Scientist: The target is the periplasmic divalent cation tolerance protein from Xanthobacteraceae: MDLKLVYSTFPSVASAEAVARTVVAERLAACANILPTMISVYAWQGVMERADEVVLLLKTTATCAADLMARVKAEHPYEVPAIVLIPLAGADSDFAAWVGAQTRPGGLPRG

The starting binder is a nanobody, numbered sequentially along its chain: EVQLVESGGGLVQAGGSLRLSCVASGITLGGNSNAWYRQPPGNERDWVATIYGDLELYADSVKGRFTVSRDNAKNTLYLQMNSLEPEDTATYYCWDQASRIWGQGTLVTVSS

Here is the predicted structure of the unmutated complex.
């Protein structure tokens, strides 16, 4: 089982949770973790900016990862959102099996 | 009407190569997730490869042998299959995530 994390950032918990519920319900991700407070630091028009944002972490499989990223982008409130794929060196075998059981690759029917 | 039409399948000897095509109509490929799946005789449909922007992901069984690509000008998804093995024998299907549709499939038979 080849597990992946998808990382994305959001302007609010409400927007992150809406996307999380969608992708979990569609079985593109097994579960979502929402970290309700994060400080973004970035340069904008030559000025260092600071913003409060929310982190969404999605647990999925290699099979579902690209479909998941595409779905997150489609529902994302930002025009150019941060959506990145994080490869994993490994995972606990029982957890990996659970993730595989919760996800459905490419819209395939599951028994 | 949205359609995905696969072609390029056929009979090939082990060690050979084939290039599959999937032409889309009614939608524009690109900017979304597109994939190849395959269904071996008597088995379930298995994931092969996915392309999303510049990201390419492959099943372990095909890594290093198969390459997925997309030509946006031709609205076509490709699968280059090299070093084919008898275990690659299957009907190959194209998938579009945005429209959630499948193609009708193209049969690949790899003889030993």
């Amino acid at each position: 089982m080849d597990l992946k994390l998808v990382y994305s950032t959001f302007p609010s918990v409400a927007s992150a949770e809406a996307v999380a519920r969608t992708v979990v319900a569609e079985r593109l991700a097994a579960c979502a973790n929402i970290l309700p407070t994060m400080i973004s630091v970035y340069a904008w028009q030559g000025v260092m900016e600071r913003a409060d944002e929310v982190v969404l972490l999605l647990k999925t499989t290699a099979t579902c990862a690209a479909d998941l990223m595409a779905r997150v982008k489609a529902e994302h409130p930002y025009e150019v959102p941060a959506i990145v794929l994080i490869p994993l060196a490994g995972a606990d075998s029982d957890f990996a099996a659970w993730v595989g059981a919760q996800t459905r690759p490419g819209g395939l029917p599951r028994g | 009407e949205v359609q995905l039409v696969e072609s390029g399948g056929g009979l090939v000897q082990a060690g050979g190569s084939l290039r599959l095509s999937c032409v889309a109509s009614g939608i524009t490929l690109g900017g979304n997730s597109n994939a190849w799946y395959r269904q071996p005789p008597g088995n379930e449909r298995d994931w092969v490869a996915t392309i999303y922007g510049d990201l390419e992901l492959y099943a372990d069984s095909v890594k290093g042998r198969f390459t997925v690509s997309r030509d946006n000008a031709k609205n076509t998804l490709y699968l280059q299959m090299n070093s084919l093995e008898p275990e690659d024998t299957a009907t190959y299907y194209c998938w579009d995530q945005a429209s959630r549709i499948w193609g009708q499939g193209t049969l690949v038979t790899v003889s030993s």

Every structure and outcome here is predicted, and none is measured.

In the binder's CDR2, Y52 rests against the target's A66, M69 and A70. Does Y52W enhance binding?

Colleague: No, it sharply reduces predicted binding, and the variant has no reliable docked position. Tryptophan's double ring may be too bulky for this patch of target helix.

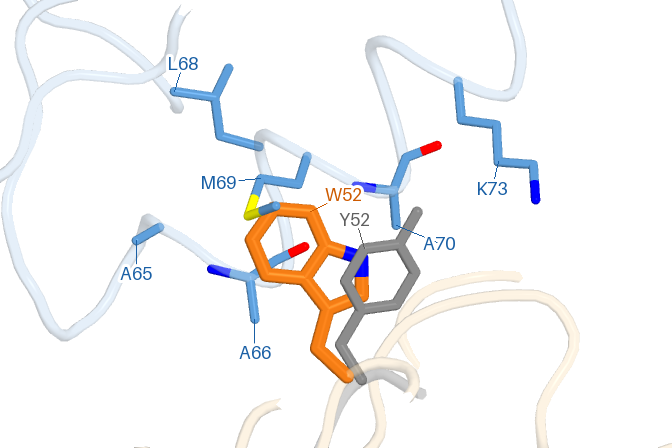
Y52W laid onto the earlier design's pose near A66, M69 and A70, with the old side chain gray, the new one orange and the target's residues blue. In every panel, a dashed line is a polar contact in that particular model; the text goes by what most predictions agree on, which may be fewer bonds.

Scientist: The binder's L57, also in CDR2, contacts L85 on a target strand. Is L57Q better, worse or a tie?

Colleague: Far worse, by prediction, with no dependable binding arrangement. A polar amide is probably a poor substitute for leucine against another leucine.

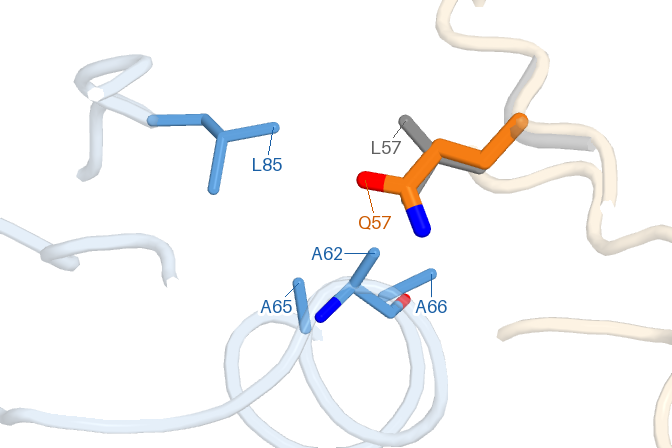
L57Q laid onto the earlier design's pose, with the target's A62, A65, A66 and L85.

Scientist: In CDR3, the binder's W95 hydrogen-bonds to the target's D67 and lies against G106 and G107. Its R100 forms a salt bridge with the target's E26, though close to the like-charged R71. Does combining W95M and R100Y improve complementarity?

Colleague: No, modelled binding worsens greatly, and the complex becomes uncertain. Methionine cannot donate tryptophan's hydrogen bond and tyrosine cannot form a salt bridge, but I can't say which loss matters more.

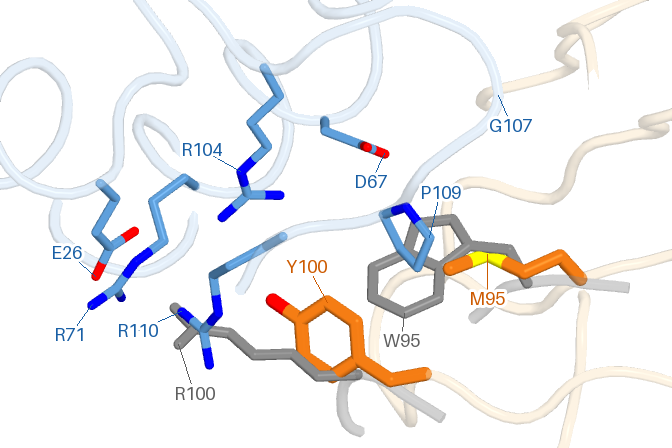
W95M and R100Y, with target residues including E26, D67, R71 and G107.

Scientist: The binder's L55, in CDR2, also leans on the target's L85. Is L55F harmful or helpful?

Colleague: Very harmful, apparently: the prediction finds no convincing fit. Phenylalanine is still hydrophobic, so the trouble may be its larger, flatter shape.

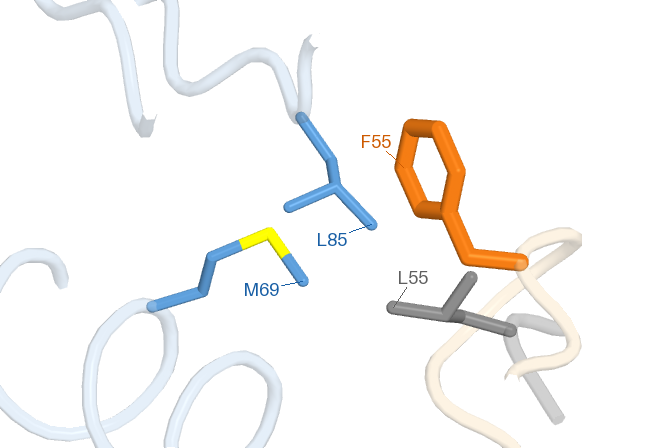
L55F beside the target's M69 and L85.

Scientist: The binder's S33, in CDR1, touches the target's A66 and D67 and hydrogen-bonds to D67. Its Q97, in CDR3, also touches D67. Is binding impaired by S33V together with Q97F?

Colleague: Not at all; it's predicted to be enhanced, and this becomes the best design so far. V33 still meets A66 and D67, without the hydrogen bond, while F97 spreads across the target's L28, D67, A70 and G106. The binder's W95 also loses its hydrogen bond to D67, and its T50 loosens against A66. The ring's broader nonpolar contact may outweigh these losses, though this variant cannot separate the two mutations.

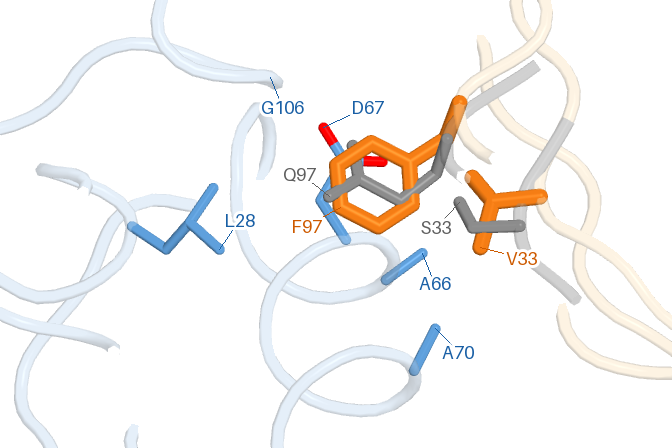
S33V and Q97F, with the target's L28, A66, D67, A70 and G106.

Scientist: The binder's new V33 sits against the target's A66 and D67. Would I be right to think V33T binds more poorly than the best design so far?

Colleague: Yes, much more poorly in the prediction, which settles on no clear placement. Threonine has nearly valine's shape, plus a hydroxyl that could suit D67, so the contacts don't explain this.

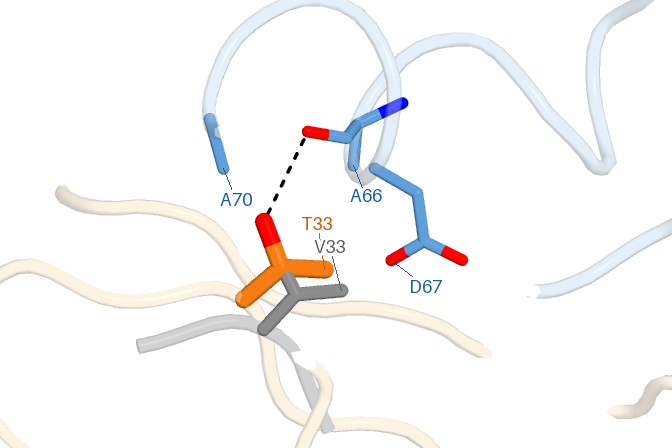
V33T next to the target's A66, D67 and A70.

Scientist: Back to the binder's Y52, on the target's A66, M69 and A70. Does Y52V enhance binding?

Colleague: No, computed binding falls steeply, leaving no trustworthy pose. Valine is probably too short to cover that patch. Since tryptophan also fares badly, the site seems to need a particular shape.

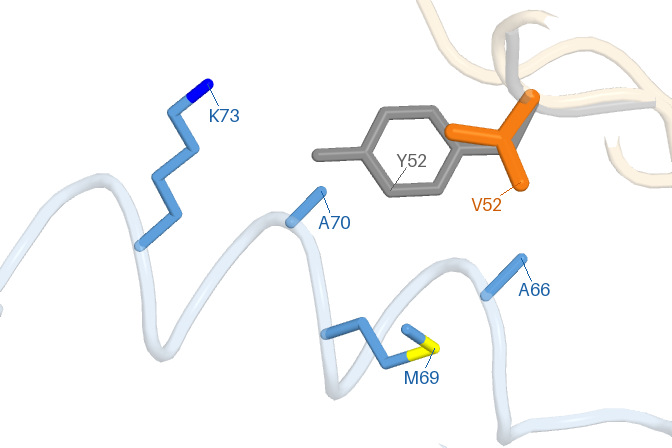
V52 of the Y52V variant laid onto the earlier design's pose, with the target's A66, M69, A70 and K73.

Scientist: The binder's G30, in CDR1, makes no lasting contact with the target. How would you tag G30K: better, worse or tie?

Colleague: Better, as predicted binding goes, so K30 joins V33 and F97 in the best design so far. The lysine makes no lasting contact either, and the binder's framework W102 loses its contact with the target's L108, so the contacts don't account for the gain. Replacing a flexible glycine might steady the loop, but that is a guess.

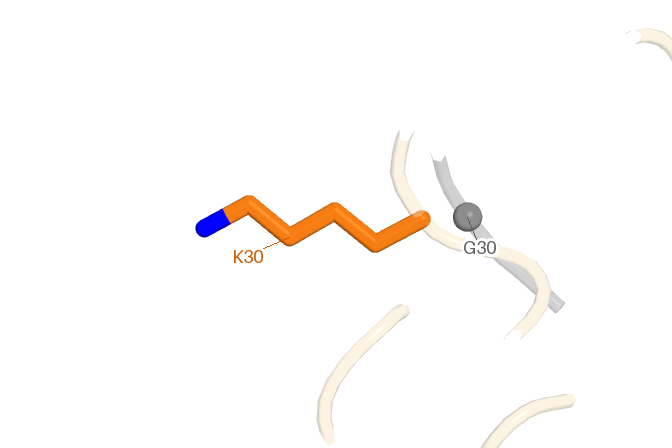
G30K, with no target residue close enough to be drawn.

Scientist: The binder's W95 now rests on the target's G106. Does W95E improve complementarity?

Colleague: No, predicted binding worsens, and E95 has no steady contact with the target. A broad ring can lie against the exposed backbone of a glycine, which glutamate probably does poorly. Its negative charge may also be unwelcome near the target's D67.

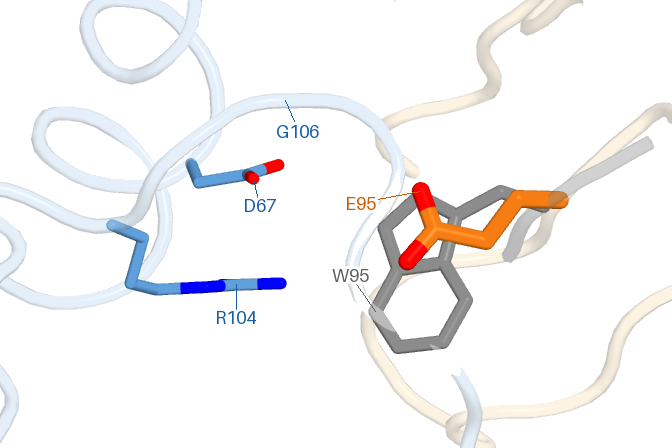
W95E, with the target's D67, R104 and G106.

Scientist: In the best design so far, the binder's L57 only grazes the target's K4, A62, A65, A66 and L85. Is L57I harmful or helpful?

Colleague: Harmful, apparently, for modelled binding. I57 brushes the same residues except K4, a small difference that explains little. Isoleucine branches nearer the backbone and may sit less comfortably. Taken with glutamine's result, this suggests that shape matters as well as hydrophobicity.

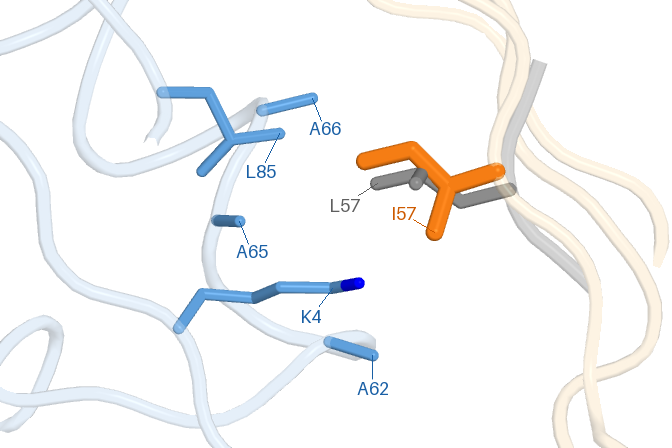
L57I among the target's K4, A62, A65, A66 and L85.

Scientist: Is binding impaired by Y52T, which replaces the binder's ring over the target's A66, M69 and A70?

Colleague: Yes, severely impaired in the prediction, with no credible docking. Threonine has a hydroxyl, but like valine it probably lacks the reach and surface of tyrosine.

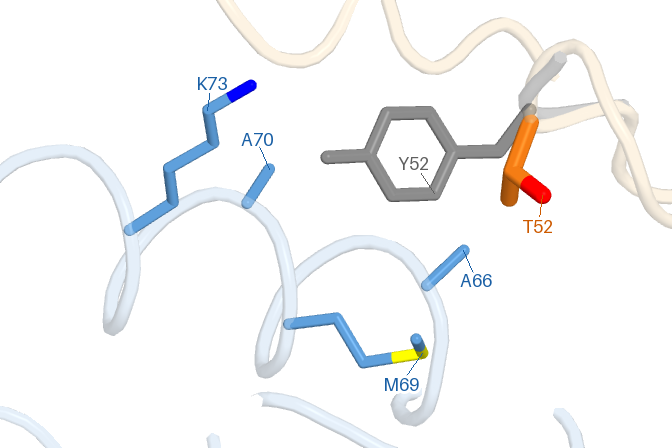
Y52T laid onto the earlier design's pose, with the target's A66, M69, A70 and K73.

Scientist: The binder's V33 contacts the target's A66 and D67, while T50, in CDR2, just skims A66. Is it true that V33Y with T50W binds more poorly than the best design so far?

Colleague: Yes, it is expected to bind far more poorly, and its position on the target is unresolved. Two large rings in place of small side chains could crowd the helix around A66, although either alone might be responsible.

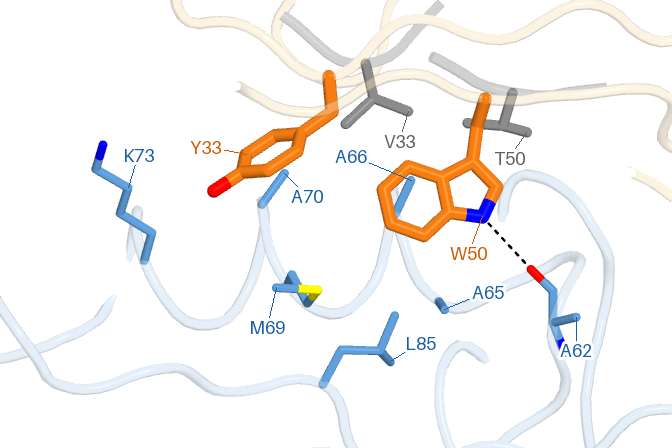
V33Y and T50W, with target residues including A65, A66, M69 and A70.

Scientist: Y52F removes just the hydroxyl from the binder's tyrosine on the target's A66, M69 and A70. Does it enhance binding?

Colleague: No, it greatly reduces predicted binding, and no firm pose emerges. So a ring of the same size isn't enough. The hydroxyl seems to matter too, though Y52 shows no hydrogen bond to the target that would explain why.

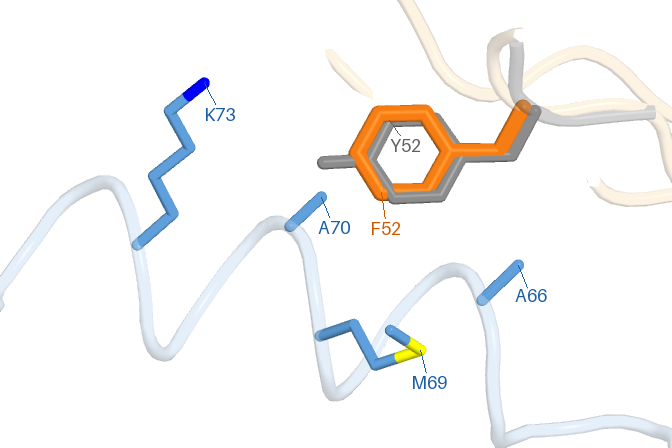
Y52F beside the target's A66, M69, A70 and K73.

Scientist: The binder's L57 lightly touches the target's K4, A62, A65, A66 and L85, and its F97 lies on L28, D67 and A70. Is L57V with F97Y better, worse or a tie?

Colleague: Far worse in the modelling, with no well-defined complex. Valine shortens the side chain and branches like isoleucine, while tyrosine brings a hydroxyl to a partly nonpolar patch. Either could be costly, and neither is tested alone.

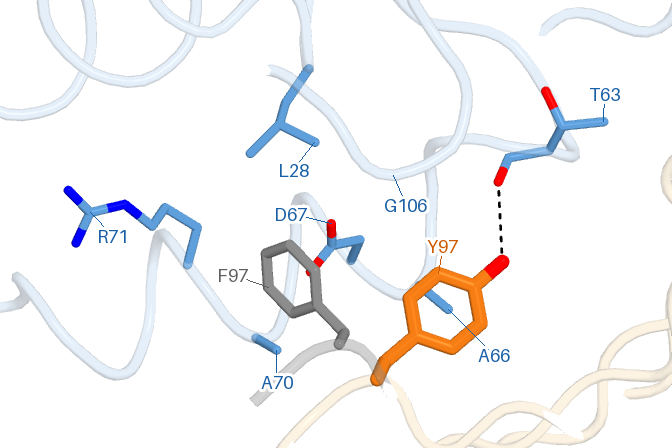
F97Y, with target residues including L28, D67, A70 and R71.

Scientist: What about the binder's L55, against the target's L85? Does L55R improve complementarity?

Colleague: No, computed binding worsens markedly, and the binder finds no reliable seat. A long, charged arginine is probably ill-suited to this hydrophobic contact. Together with phenylalanine's result, that points to a compact aliphatic side chain here.

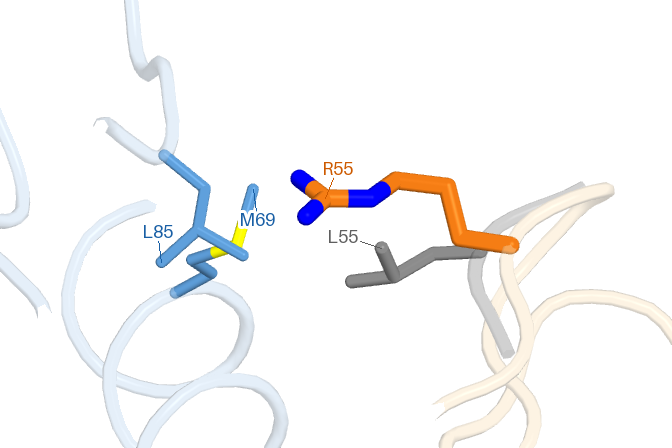
L55R laid onto the earlier design's pose, with the target's M69 and L85.

Scientist: Take L57I, at the binder's light contact with the target's K4, A62, A65, A66 and L85, and pair it with W95R, replacing the ring on G106. Harmful or helpful?

Colleague: Strongly harmful, apparently; the predicted docking is no longer dependable. L57I alone costs less, so W95R probably adds to the damage. Arginine might have paired with the target's D67, but every variant lacking the tryptophan fares worse, which suggests the ring itself is valuable.

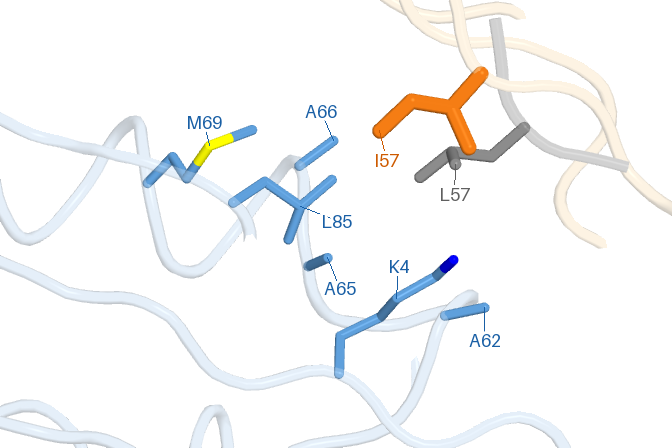
L57I, with target residues including A62, A65, A66 and L85.

Scientist: V33S returns the binder's valine on the target's A66 and D67 to the starting serine. Is binding impaired?

Colleague: Not at all; predicted binding is enhanced, and the mutation is kept. S33 retains both contacts and hydrogen-bonds to the side chain and backbone of D67. The binder's W95 regains its own hydrogen bond to D67, and W102 gains a contact with the target's G106.

Those bonds probably explain the gain. Threonine's poor result suggests that the hydroxyl helps only on a small, unbranched side chain. Since serine beats valine here, the earlier double mutation probably owed its advantage to Q97F.

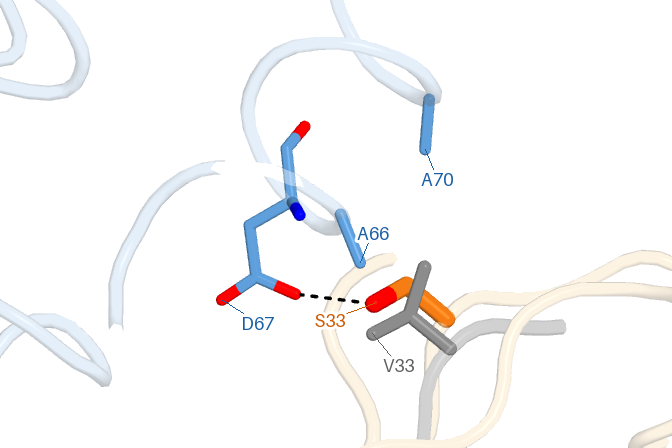
V33S, with the target's A66, D67 and A70.

Scientist: Which design is best overall?

Colleague: That last variant, which differs from the start only by G30K and Q97F. It is predicted to bind far better than the start, with a confidently modelled interface.

Its sequence is: EVQLVESGGGLVQAGGSLRLSCVASGITLKGNSNAWYRQPPGNERDWVATIYGDLELYADSVKGRFTVSRDNAKNTLYLQMNSLEPEDTATYYCWDFASRIWGQGTLVTVSS

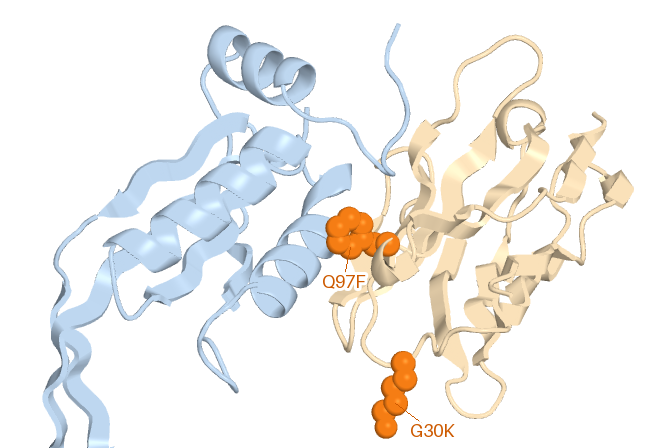
The whole final complex, with the target pale blue, the binder pale orange and the side chains that differ from the start as orange spheres.

Scientist: So what does this target want from a binder?

Colleague: The predictions favor a close fit to its helix around A66, D67 and A70. The target's D67 takes hydrogen bonds from the binder's small S33 and large W95, whose ring also covers G106. Phenylalanine at binder position 97 lies across the target's L28, D67, A70 and R71. Position 52 favors tyrosine, over A66, M69 and A70, and positions 55 and 57 favor leucines against L85. Lysine is preferred to glycine at 30, for reasons that remain unclear.

The binder's framework contributes too, although no variant tests it: W47 meets the target's A62 and T63, while Y37, R45 and W102 hold the loop around G106 and L108. The salt bridge from binder R100 to target E26 persists, but its worth is never isolated.

The predictions argue against replacing the binder's Y52, even with another aromatic, and against giving up W95. They also disfavor bulk or charge at 55, polarity or branching near the backbone at 57, threonine at 33, and large rings at 33 and 50 together.